The starting design was an antibody Fv that sat against a helical stretch and the neighbouring strand of its target, a stress-response A/B barrel domain-containing protein from Ustilaginomycotina.

Target: MTITHIVSFRYANSVSEAERNKYFDELLALKHTCLRDGKPYIRALVGGCANTSPEGAGKGFDHTFVVTFASADDVKHYLETDDVHMEFASRVKPLLADAFIYDFETVEA

Starting design: VH: EVQLVQSGAEVKKPGSSVKVSCKASGYTFTDELMHWVRQAPGQGLEWIGEIYPAIGNTKYNQKFKDRATLTVDKSTSTAYMELSSLRSEDTAVYYCARTESTSDTDGIGVWGQGTLVTVSS VL: DIQMTQSPSSVSASVGDRVTITCKASQSRIRFRAWYQQKPGKSPKLLIYKKGKLASGVPSRFSDSGSGTDFTLTISSLQPEDFATYFCQQIGLLTDTFGGGTKVEIK

Backbone model:
């Protein structure tokens, strides 16, 4: 069962655009650097760094990523076991003012 | 030697404010998150919030968001927690506490000695 | 906000007993977890964090297991120095939450 994992970050105001872009690039790189049994397991990972949502509907978030996993077990590995992801998360956490995370089993039309 | 040394015990009246200090030594103050945690007499641990000293970014337990203020003074390596509109149920030991290591922001490995704040009329 | 339900609230045990303490999170998304030991009059001491990593100087009789919303601290053979109160913690991207505590007492 495919899982979609949506993550949006809002950075503290004092975090520079250059530093925000550094972490944007690092998160995109997780598609290739996150491994399970020595192999990449993230099916898809896309991101956007320009919130164009109308009427403030974007809630002030700076960056959004959409990550696709082949299974709930891969999500569990990502969140609980994957040292590369966990180390990344630990470095970005102190810089965030807010985050939005929403996971769901993917249903296609 | 990593140490967190907190200011002394305080006795306060309801409706007043308290500001507890936490002087850090033995590490690079700006490298680690500083947490504040309280413990009422005979009760469990309650997370108040955290501050990242490098940039002053704060996050709060929603319960304390309107009354607690976390700040740092980087020049003295000192963190501060101010709690306003004090009530008797705010009587507790207040701890500052830092993450276990410079490479880990998880797990709170270094704790101050605690500061007893007593709120009574 | 995530709530942490810790059980039991107390346990009476003898030296050499296996002791199990359970925490249940109100939501399924636990990013990290930690366990703490606290003796009367002392600050809390970190026991386990990350993926069950033992903090420096913590003996191997302490272990963490579980996944999702449920996780467990096990003391495989209780020693005299292990009589204390234990707390679990959920560590989130934005907020942290402690469990209510479990007092381990001499039977």
């Amino acid at each position: 069962m495919t899982i979609t994992h949506i993550v949006s970050f809002r950075y503290a105001n004092s975090v520079s655009e250059a530093e925000r872009n550094k972490y944007f690039d690092e998160l995109l790189a997780l598609k290739h650097t996150c491994l399970r049994d020595g192999k990449p397991y993230i099916r898809a990972l896309v991101g956007g760094c320009a919130n164009t949502s109308p009427e403030g509907a974007g809630k002030g978030f700076d960056h959004t990523f959409v990550v696709t996993f082949a299974s709930a077990d891969d999500v569990k590995h990502y969140l609980e076991t994957d040292d590369v992801h966990m180390e990344f998360a630990s470095r970005v956490k102190p810089l965030l003012a807010d985050a939005f995370i929403y996971d769901f089993e993917t249903v296609e039309a | 030697e990593v140490q967190l040394v907190q200011s002394g015990a305080e006795v306060k009246k309801p409706g007043s404010s308290v500001k507890v200090s936490c002087k850090a030594s033995g590490y690079t103050f700006t490298d680690e998150l500083m947490h504040w945690v309280r413990q009422a007499p005979g009760q469990g641990l309650e997370w108040i919030g955290e501050i990242y000293p490098a940039i002053g970014n704060t996050k709060y337990n929603q319960k304390f968001k309107d009354r607690a203020t976390l700040t740092v003074d980087k020049s003295t390596s000192t963190a501060y927690m101010e709690l306003s509109s004090l009530r008797s149920e705010d009587t507790a030991v207040y701890y500052c506490a830092r993450t276990e290591s410079t490479s880990d922001t998880d797990g709170i490995g270094v704790w101050g000695q605690g500061t007893l704040v007593t709120v009574s009329s | 906000d995530i709530q942490m339900t810790q059980s039991p609230s107390s346990v009476s045990a003898s030296v050499g007993d296996r002791v199990t303490i359970t925490c249940k999170a109100s939501q399924s998304r636990i990013r990290f977890r930690a366990w703490y030991q606290q003796k009367p009059g002392k600050s809390p001491k970190l026991l386990i964090y990350k993926k069950g990593k033992l903090a420096s100087g913590v003996p191997s009789r302490f272990s963490d297991s579980g996944s999702g919303t449920d996780f467990t601290l096990t003391i495989s053979s209780l020693q005299p120095e292990d009589f204390a109160t234990y707390f679990c913690q959920q560590i989130g991207l934005l907020t942290d939450t402690f469990g209510g505590g479990t007092k381990v007492e001499i039977k």

Numbering is sequential along each chain; binder residues carry VH or VL, and all others are the target's. VH Y52 and VH I55 covered the P94–L95 patch, while VH N57 hydrogen-bonded to the nearby target backbone. VL F32 rested on M86, VL L93 lay against K93, L96 and A99, and VL D96 formed a salt bridge with K93. All structures and rankings were computed, not measured, so changes in binding are predictions.

The first candidate, VL L93->Q, ranked far worse than the start. The leucine had packed against K93, L96 and A99, whereas glutamine gave no reliable pose. A polar amide probably suited this largely nonpolar surface poorly.

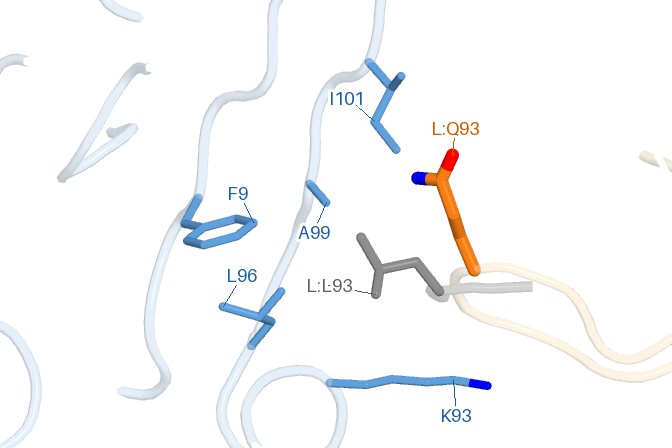
VL L93->Q is shown with the old side chain gray, the new one orange, and target F9, K93, L96, A99 and I101 blue. Only one of the repeated predictions is pictured each time, with dashes for its possible hydrogen bonds; the text follows the consensus of the predictions, so the two can differ.

VH Y52->W also ranked far worse. Tyrosine had lain on P94 and L95, but with tryptophan the complex could not be modelled confidently. The larger ring may have been difficult to accommodate.

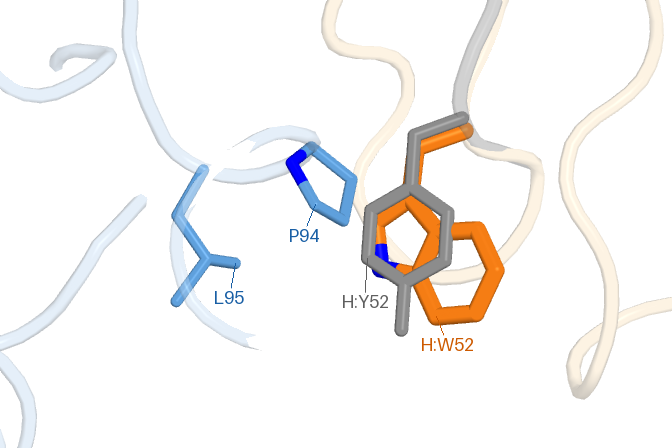
VH Y52->W appears beside target P94 and L95.

With VH Y52->F, the ranking was essentially unchanged. Phenylalanine kept the packing on P94 and L95, suggesting that the ring mattered more than its hydroxyl. Elsewhere VL R31 gained a hydrogen bond to H85 and VL F32 reached A89, but the start remained the working design.

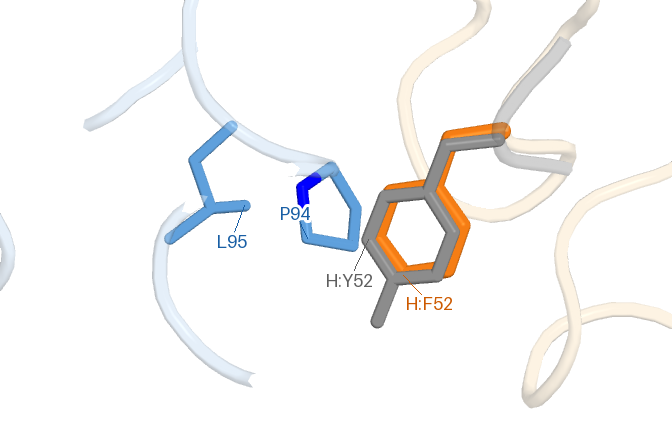
VH Y52->F is drawn with target P94 and L95.

The candidate carrying VH I55->Q ranked far worse. This CDR-H2 residue left L95 and hydrogen-bonded to S14 instead. The new polar contact apparently could not replace the hydrophobic one.

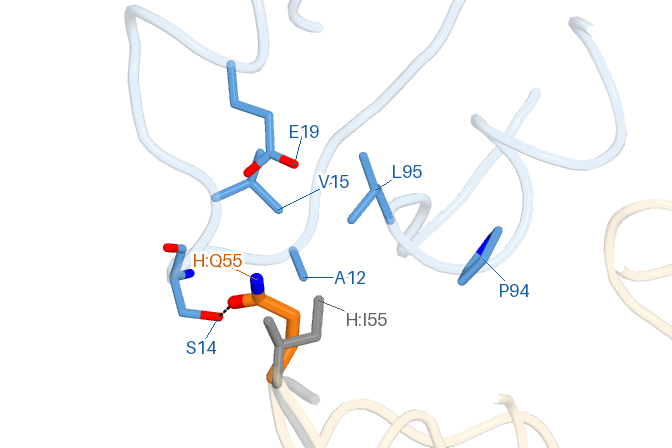
VH I55->Q is shown near target S14, P94 and L95.

VL F32->W ranked better and became the working design. Phenylalanine had rested on M86, while tryptophan stretched from CDR-L1 across A89, S90 and K93. Its broader ring probably covered the helix more fully.

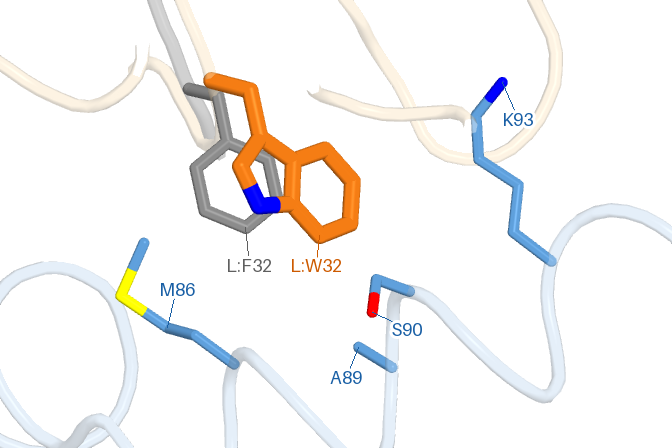
VL F32->W appears with target M86, A89, S90 and K93.

Combining VH Y52->G with VH T105->A gave a candidate that ranked far worse than the working design. The edits removed the ring on P94 and L95 and trimmed the CDR-H3 side chain on S90, and no dependable pose emerged. Lost packing was a plausible cause, though neither edit could be singled out.

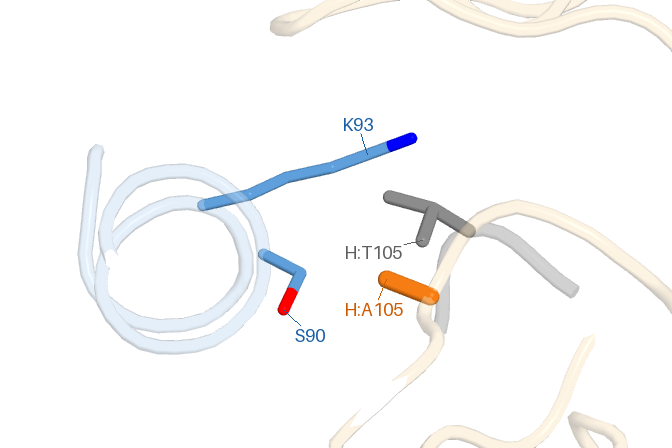
VH T105->A is drawn beside target S90 and K93.

VH I55->L together with VL I91->W likewise ranked far worse. Leucine still met L95, and the CDR-L3 tryptophan only grazed K93, as isoleucine had. VL R29 lost a contact with L79, but so small a change did not explain the drop.

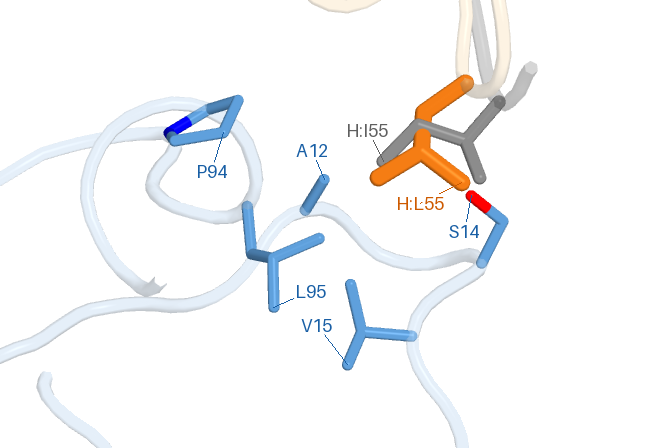
VH I55->L is shown with target A12, S14, P94 and L95.

On its own, VH I55->E ranked worse. Glutamate retained the packing on L95 and added hydrogen bonding to S14, but brought its negative charge close to E19. Repulsion may have caused the loss, and keeping L95 may explain why it fared less badly than glutamine had.

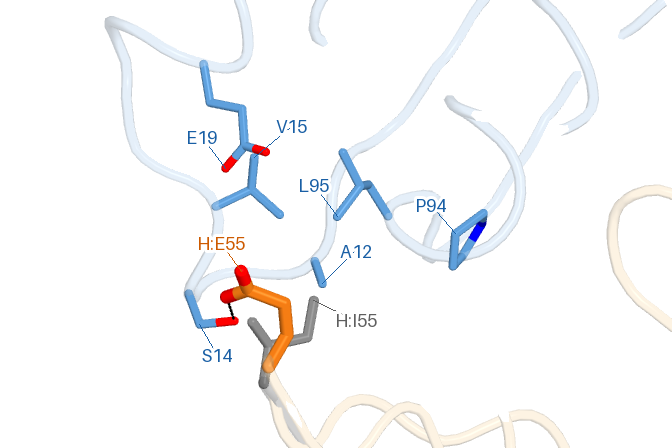
VH I55->E appears among target S14, E19 and L95.

The pair VH D104->A and VL R31->Y ranked better, and both edits were carried forward. In CDR-H3, aspartate had packed on K93, while alanine met both K93 and P94. In CDR-L1, arginine had only skimmed the target, while tyrosine settled against I101. Although VL W32 lost its contact with K93, trading charged groups for closer packing may have helped at either site.

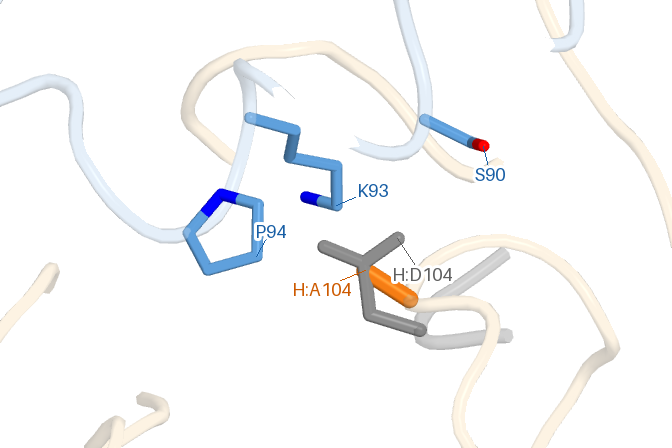
VH D104->A is drawn with target S90, K93 and P94.

VL R29->I with VL K51->R ranked about level and was not kept. Isoleucine lay on L79 as arginine had. The new CDR-L2 arginine preserved the lysine's hydrogen bond to the E80 backbone and added packing and a salt bridge with that residue, without a net gain for the pair.

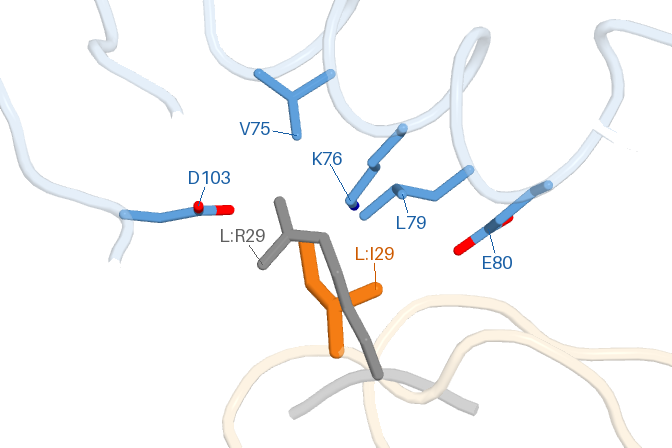
VL R29->I is shown near target K76, L79, E80 and D103.

A candidate joining VH Y52->W and VH N57->S ranked worse. Tryptophan held P94 but lost L95. The shorter serine kept the hydrogen bond to the P94 backbone, yet gave up the one to L96 and the packing on A12. These CDR-H2 losses seemingly outweighed new contacts elsewhere with S14 and M86.

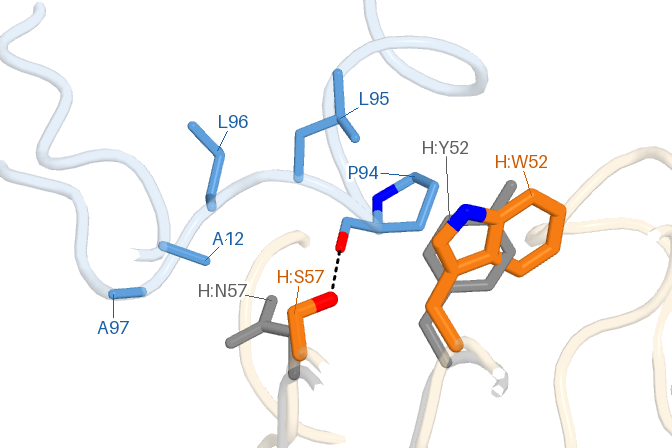
VH Y52->W and VH N57->S appear with target A12, P94, L95 and L96.

VH L33->I and VL R29->S together ranked better and entered the working design. The CDR-H1 isoleucine only brushed P94, much as leucine had, and serine loosened the contact with L79. However, neighbouring VL I30 now packed on H85 and M86, while VH K59 lost its hydrogen bond to the L96 backbone. The benefit may have come indirectly from CDR-L1 resettling, although the two edits were not separated.

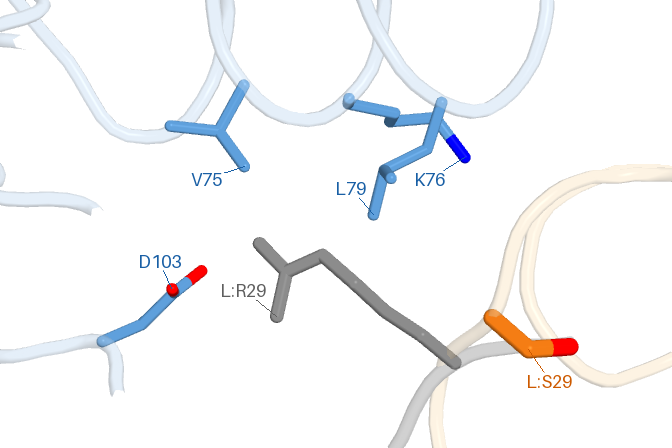
VL R29->S is drawn beside target V75, K76, L79 and D103.

When VL K51->H was paired with VL D96->E, the candidate ranked worse. The lysine had by now formed a salt bridge with D83, which histidine exchanged for packing on E80 and M86. Glutamate preserved the bridge to K93. Elsewhere VL I30 came off H85 and M86, and VL W32 off S90, so both lost charge pairing and looser packing may have contributed.

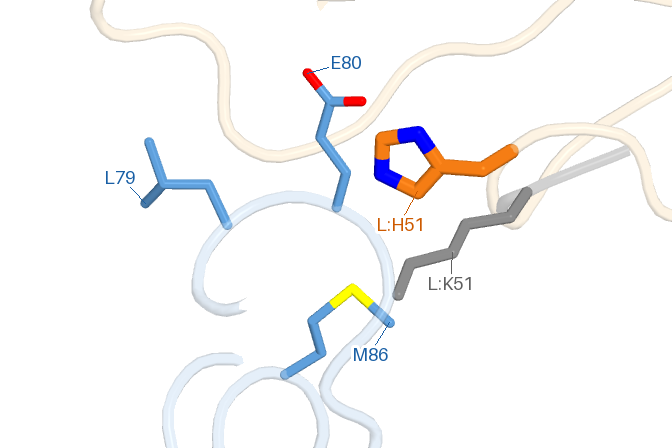
VL K51->H is shown near target L79, E80 and M86, with the old binder laid onto the new pose.

VL K51->N alone also ranked worse. Short, neutral asparagine lost the bridge to D83 and scarcely reached E80 and M86, and VL I30 again left H85 and M86. Since the earlier candidate with arginine had held level, the position appeared to favor a long, positive side chain.

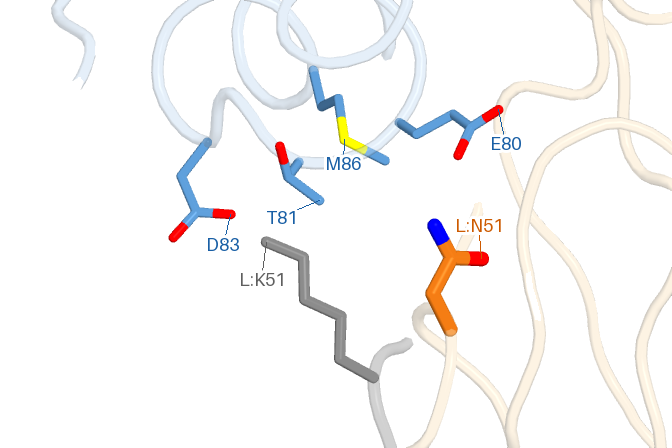
VL K51->N appears with target E80, T81, D83 and M86.

The edit VH E100->G ranked worse. Neither residue touched the target consistently, so direct contacts offered no explanation. Glycine may have made CDR-H3 more flexible and shifted the fit, as VL I30 lost M86 and VL L93 lost L96.

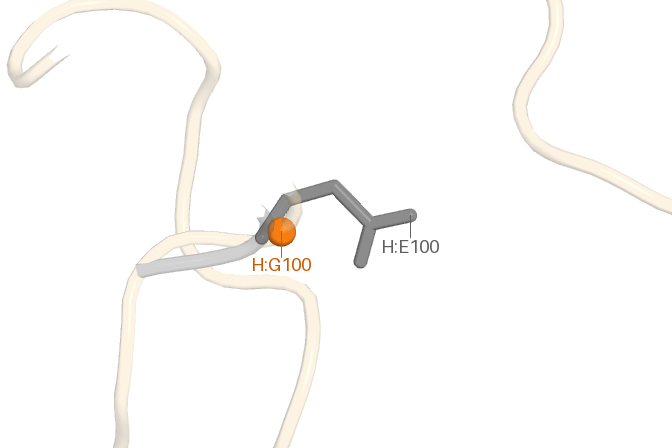
VH E100->G is shown with no target residue close enough to draw.

Reversing a charge with VL D96->R produced a candidate that ranked far worse. Aspartate had paired with K93, whereas arginine found no stable partner on the target. K93 also lost its salt bridge with VH E50 and its packing with VH T105. The positive charge probably disrupted the acidic site that received this lysine.

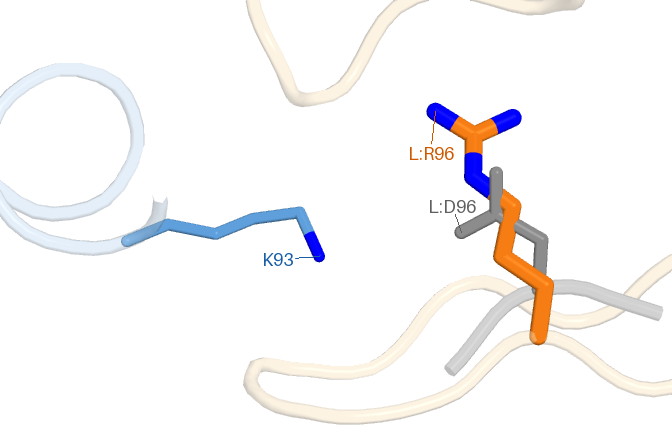
VL D96->R is drawn beside target K93.

VH I55->D combined with VL W32->T ranked far worse. Aspartate turned from L95 to S14, as glutamine had, and threonine merely grazed M86 where tryptophan had covered A89, S90 and K93. VH Y52 also lost L95, and VH E50 its bridge to K93. Either loss of hydrophobic surface could have driven the decline.

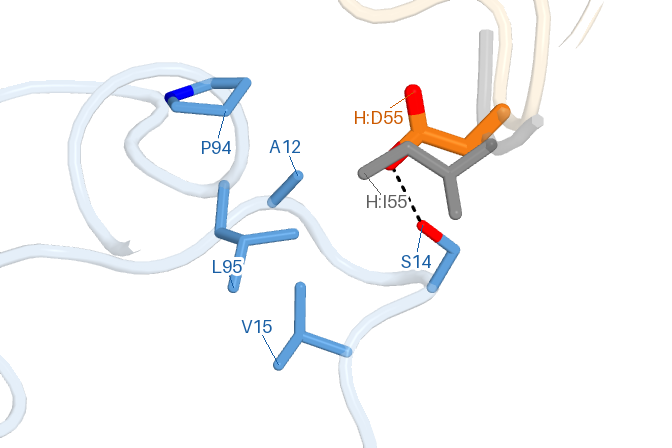
VH I55->D appears near target S14, P94 and L95.

The best design overall carried VH L33->I, VH D104->A, VL R29->S, VL R31->Y and VL F32->W. It ranked far better than the start, and its interface was predicted with confidence.

Final design: VH: EVQLVQSGAEVKKPGSSVKVSCKASGYTFTDEIMHWVRQAPGQGLEWIGEIYPAIGNTKYNQKFKDRATLTVDKSTSTAYMELSSLRSEDTAVYYCARTESTSATDGIGVWGQGTLVTVSS VL: DIQMTQSPSSVSASVGDRVTITCKASQSSIYWRAWYQQKPGKSPKLLIYKKGKLASGVPSRFSDSGSGTDFTLTISSLQPEDFATYFCQQIGLLTDTFGGGTKVEIK

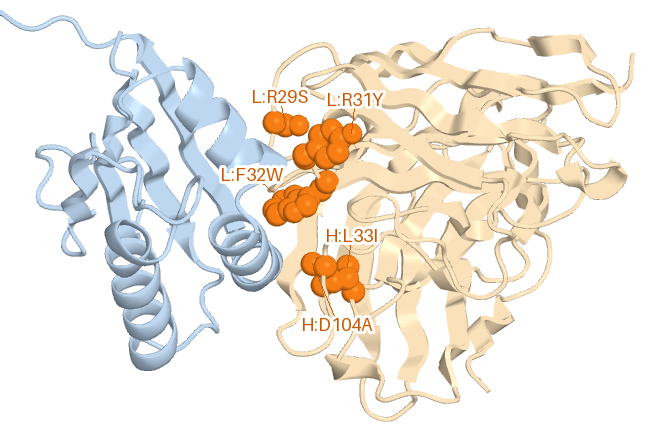
The whole final complex shows the target in pale blue, the binder in pale orange, and side chains that differ from the start as orange spheres.

The predictions favored a binder that surrounded target K93, with acidic side chains at VH E50 and VL D96 meeting its charge, and a broad ring at VL W32 and a nonpolar VL L93 packed alongside. The P94–L95 patch favored a single aromatic ring at VH 52 and isoleucine at VH 55, with VH N57 bonding to the target backbone. The acidic surface at E80 and D83 suited a long, positive residue at VL 51. Alanine at VH 104 with tyrosine at VL 31, and isoleucine at VH 33 with serine at VL 29, were supported only as pairs.

The predictions disfavored a positive charge at VL 96, polar replacements at VH 55 or VL 93, tryptophan at VH 52 and glycine at VH 100. A new hydrogen bond to S14 was no substitute for hydrophobic packing on L95.